The binder, a nanobody, covers a helical stretch of a Gam-like protein from Leptospira interrogans, where hydrophobic side chains lie among polar and charged ones.

Target sequence: MFGNVDTVRERFALSEKQLDEISKINEKHKKEHLKWLQKISPIEIKLEGLLMEPNVDLVKIRKLLVEIGKYSAEIRINQISHRLAIEKVLTQDQKSKIKEQRPESKFPVNLFSPERIILPIQGILH

Starting nanobody: QVQLVESGGGVVQTGDSLMLSCTVSGHISDILVMGWFRQTPRKQREFVAAISWSDGKAIYGNSVKGRFTVSRDNAKNMVYLRMNSLKPEDTAVYFCAVIRQYPFSIIRSSSYDYWGQGTQVTVSS

Numbering is sequential along each chain, not by an antibody scheme. All structures and effects on binding here are computed, not measured.

At the start, the binder's CDR1 loop lies against target Leu34, Leu37 and Gln38. CDR2 spans target Gln38 to Met52, and CDR3 runs alongside, from target Leu37 to Glu48. Every mutation is in the binder.

## Positions 59, 102, 105 and 107

What do Ile59→Leu, Tyr102→Leu, Ser105→Asn and Ile107→Asn do together? The mutant is expected to be a weaker binder than the start. Leu59 keeps target Glu48 and Met52 but loses Ile45 and Gly49, Asn107 only grazes Glu48 and Met52, and binder Pro103 leaves target Ser41. Positions 102 and 105 keep their contacts. Looser packing may explain the result.

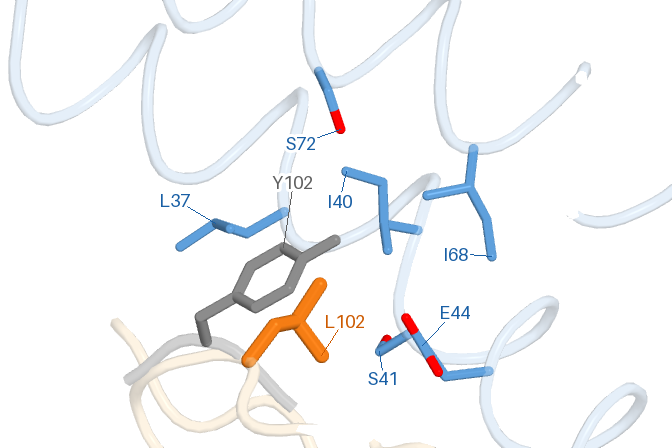
Tyr102→Leu near target Leu37 and Ile40, with the old side chain gray, the new one orange and target residues blue. These views use one predicted model apiece and draw its polar contacts as dashes; the text counts only contacts that most of the models share.

## Position 104

What about Phe104→Thr alone? It is predicted to bind more tightly and becomes the best design so far. The phenyl ring rested against target Glu44, which threonine only brushes. A small polar group may suit that acidic neighbor better. In this design, binder Tyr102 also lacks a consistent target contact.

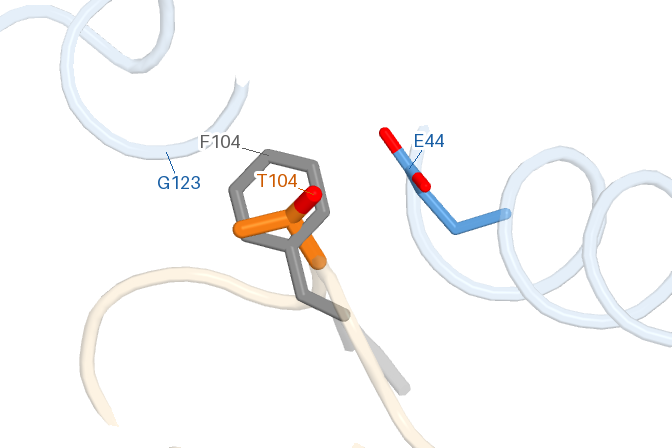
Phe104→Thr with target Glu44 and Gly123.

## Positions 33, 58, 101 and 102

How does a mutant with Val33→Asp, Ala58→Tyr, Gln101→Phe and Tyr102→Val fare? Much weaker binding is predicted, with no reliable placement on the target. Binder Val33 and Ala58 both lay lightly against target Ile45, where a charge or a bulky ring could fit poorly, though no mutation is isolated.

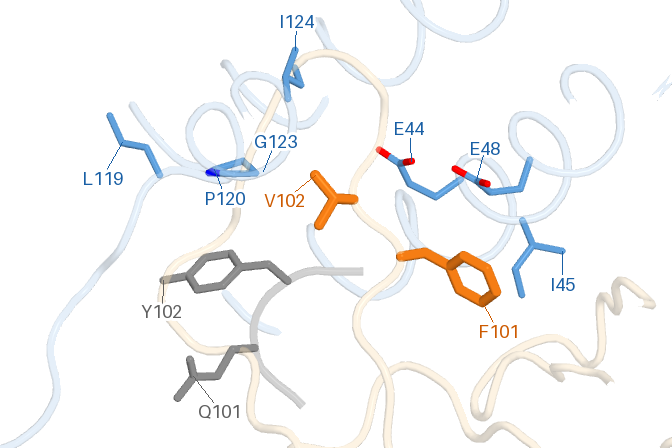
Tyr102→Val and Gln101→Phe laid onto the earlier design's pose, with target Glu44, Leu119 and Pro120 among the residues shown.

## Positions 52, 54, 104 and 105

What follows from Ser52→Ala, Ser54→Asp, Thr104→Asp and Ser105→Gly? This is expected to be a far weaker binder, and its position is uncertain. Ser54 had hydrogen-bonded to the backbone of target Gln38, which aspartate may be unable to do. Asp104 could also repel target Glu44.

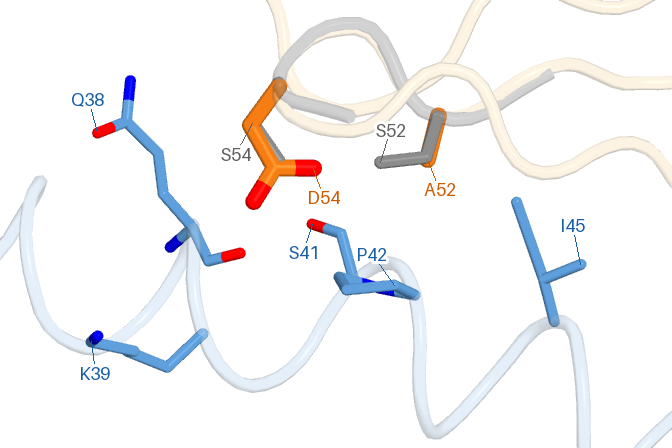
Ser52→Ala and Ser54→Asp laid onto the earlier design's pose, near target Gln38 and Pro42.

## Position 105

What is the effect of Ser105→Pro? The mutant is predicted to bind more weakly. Serine skimmed target Glu44 and Glu48, while proline skims only Glu48. Binder Ile107 stops packing against Glu48, yet its backbone and that of Ile106 gain hydrogen bonds to it, and Thr104 settles against Glu44. These mixed changes do not explain the loss.

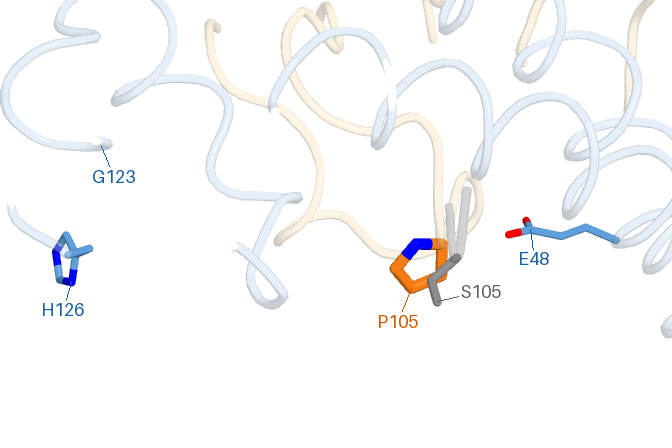
Ser105→Pro with target Glu48, Gly123 and His126.

## Position 103

And Pro103→Ile? A much weaker binder is expected. Proline nestled against target Ile40 and Ser41, whereas isoleucine finds no lasting contact. Both are hydrophobic, so proline's compact ring and its restraint on the loop are probably what matter.

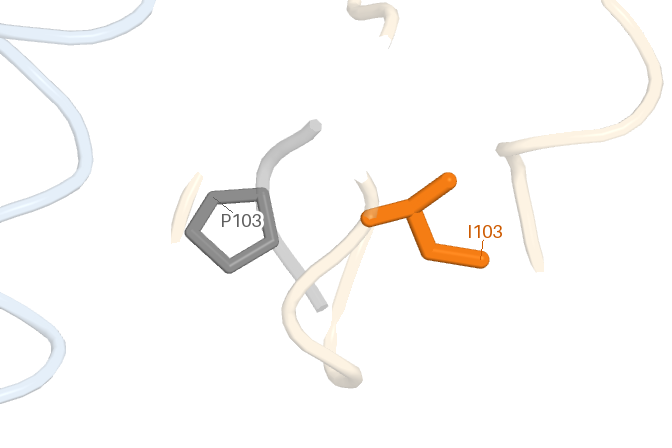
Pro103→Ile, with the old binder laid onto the new pose and no target residue close enough to draw.

## Position 101

What happens with Gln101→Pro? It is predicted to bind far more weakly, and no dependable pose emerges. Glutamine made only glancing contact with target Leu37, so the cause may lie in the backbone, where proline could distort CDR3.

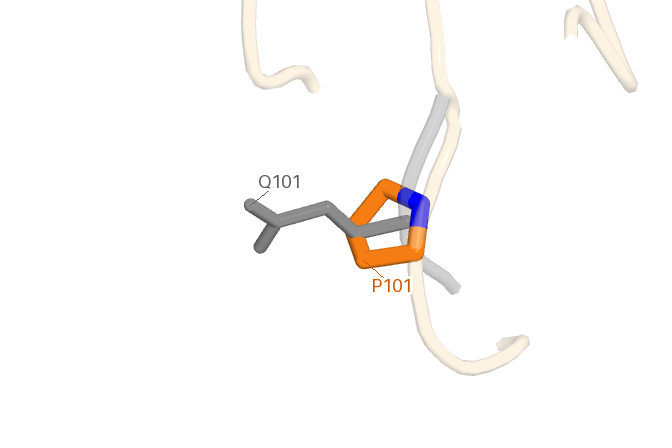
Gln101→Pro, with no target residue near enough to show.

## Positions 57, 59, 102 and 104

How do Lys57→Arg, Ile59→Asn, Tyr102→Ile and Thr104→Tyr combine? They give what is expected to be a much weaker binder. Arg57 loses target Ile45 and holds its positive charge close to target Lys46. Asn59 only grazes the patch that isoleucine covered. Ile102 reaches target Ile118, Tyr104 reaches Gly123 and binder Pro103 gains Leu37, but these additions apparently cannot offset the repulsion and lost packing.

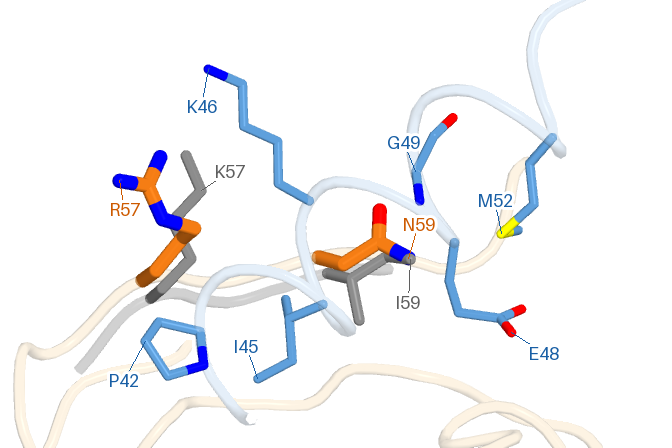
Lys57→Arg and Ile59→Asn with target Ile45, Lys46, Glu48 and Met52.

## Position 101 again

Where does Gln101→Leu lead? Weaker binding is predicted. Like glutamine, leucine brushes target Leu37, and it adds a faint contact with target Arg116. The contacts give no clear reason for the decline.

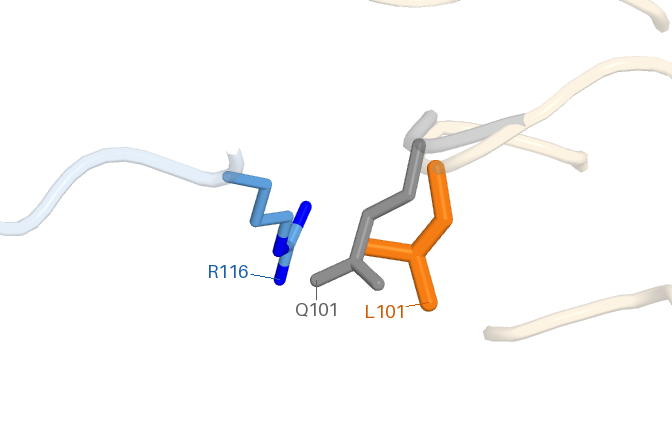
Gln101→Leu beside target Arg116.

## Positions 29 and 32

What comes of Ser29→Ile with Leu32→Ser? The mutant is predicted to bind much more weakly and has no trustworthy placement. Ser29 only skirted target Leu34, but binder Leu32 sat against target Leu37 and Gln38. Losing that hydrophobic cover is the likelier cause, although the pair is not separated.

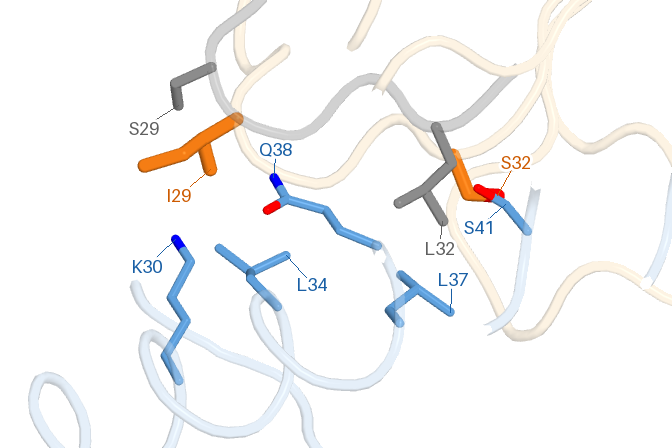
Leu32→Ser and Ser29→Ile with target Leu34, Leu37 and Gln38.

## Positions 30, 51, 59 and 102

What if Asp30→Ser, Ile51→Leu, Ile59→Asn and Tyr102→Gly come together? A far weaker binder is expected, with its pose unresolved. Asp30 had rested on target Leu34, and Ile51 had brushed target Ile45. Asn59 is again a suspect, since it puts a polar amide against target Ile45 and Met52, but glycine could also loosen CDR3.

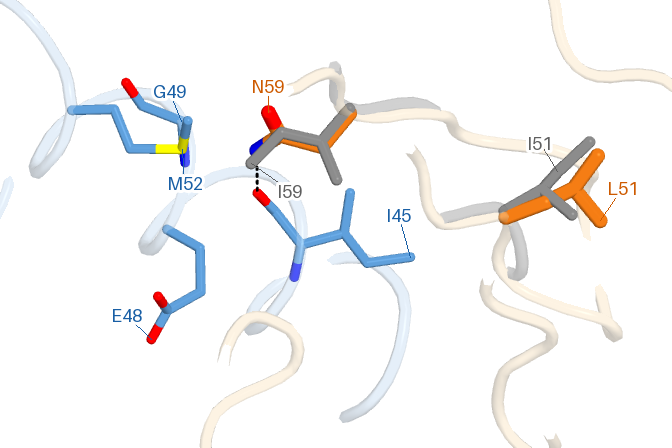
Ile59→Asn and Ile51→Leu with target Ile45, Glu48, Gly49 and Met52.

## Positions 52 and 57

How does Ser52→Ala fare with Lys57→Thr? This mutant is expected to be a stronger binder and is now the best design so far. Ala52 still meets target Pro42, and Thr57 keeps Pro42, Ile45 and Lys46. Binder Ile31 gains a backbone hydrogen bond to target Gln38. A methyl group plausibly suits the proline ring, and threonine removes a positive charge beside Lys46. Either mutation could be responsible.

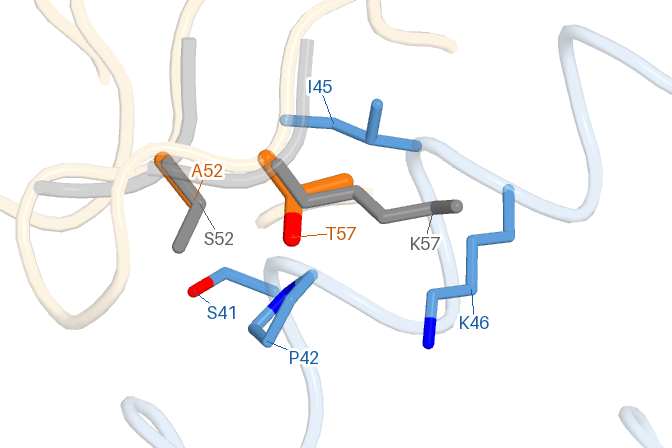
Lys57→Thr and Ser52→Ala with target Pro42, Ile45 and Lys46.

## Positions 30, 34, 100 and 102

What do Asp30→Ser, Met34→Val, Arg100→Val and Tyr102→Asp bring? The mutant is predicted to bind more tightly, so all four are carried forward. Ser30 touches target Leu34 more lightly than aspartate did, and the other three positions have no persistent target contact before or after. The contacts leave the gain unexplained, though loop shape or overall charge may contribute.

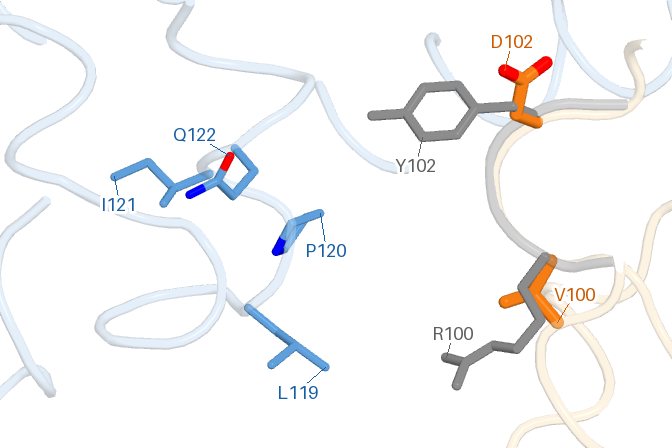
Tyr102→Asp and Arg100→Val with target Leu119, Pro120, Ile121 and Gln122.

## Positions 58 and 59

What about Ala58→Val with Ile59→Tyr? Binding is predicted to be much weaker. The nanobody adopts a different pose, in which Tyr59 hydrogen-bonds to target Gln38 and lies against Ser41 and Pro42, away from isoleucine's patch. Val58 loses alanine's light touch on target Ile45. The ring may be too large for the original fit.

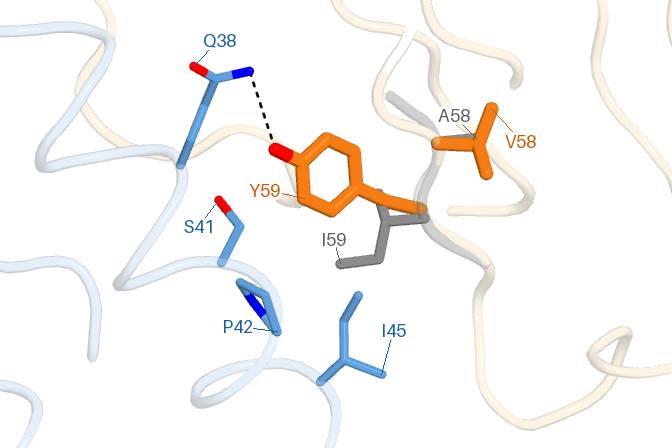
Ile59→Tyr and Ala58→Val, with the old binder laid onto the new pose, near target Gln38, Ser41, Pro42 and Ile45.

## Position 51

What does Ile51→Arg change? It is predicted to bind about as tightly as the best design so far and is not kept. Both side chains only graze target Ile45, which may explain the tolerance. Binder Ser54 loses its hydrogen bond and packing with target Gln38, at no evident net cost.

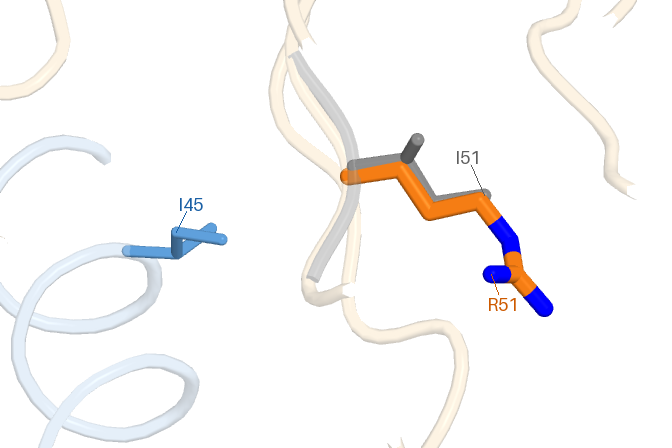
Ile51→Arg beside target Ile45.

## The resulting design

The best design overall carries Asp30→Ser, Met34→Val, Ser52→Ala, Lys57→Thr, Arg100→Val, Tyr102→Asp and Phe104→Thr. It is expected to be a much stronger binder than the start, and its interface is modelled with confidence.

Final nanobody: QVQLVESGGGVVQTGDSLMLSCTVSGHISSILVVGWFRQTPRKQREFVAAIAWSDGTAIYGNSVKGRFTVSRDNAKNMVYLRMNSLKPEDTAVYFCAVIVQDPTSIIRSSSYDYWGQGTQVTVSS

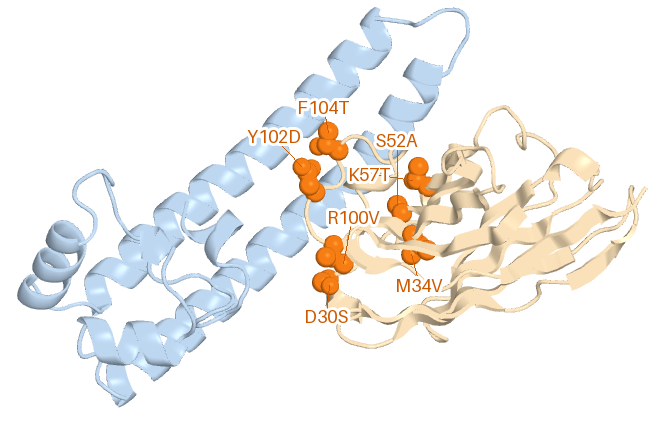
The whole final complex, with the target pale blue, the binder pale orange and side chains that differ from the start as orange spheres.

## What this target wants

The predictions favor compact, mostly hydrophobic side chains along the helical face. Binder Leu32 covers target Leu37 and Gln38, and binder Pro103 fits against target Leu37 and Ser41. Binder Ile59 spans target Ile45, Glu48, Gly49 and Met52, supported by binder Val33, Phe47, Ile106 and Ile107. Every mutant replacing Ile59 is predicted to bind more weakly, though each carries other mutations.

Small neutral residues are favored at binder 52 and 57, beside target Pro42 and Lys46, as is threonine over phenylalanine at binder 104, near target Glu44. Binder Ile31 and Ser54 supply hydrogen bonds to target Gln38, although the Ser54 bond appears dispensable.

The predictions argue against isoleucine at binder 103, proline at 101 or 105, and leucine at 101. Less directly, they disfavor polar or bulky replacements at 59, serine at 32, positive charge near target Lys46 and negative charge near target Glu44. New contacts alone do not ensure tighter predicted binding.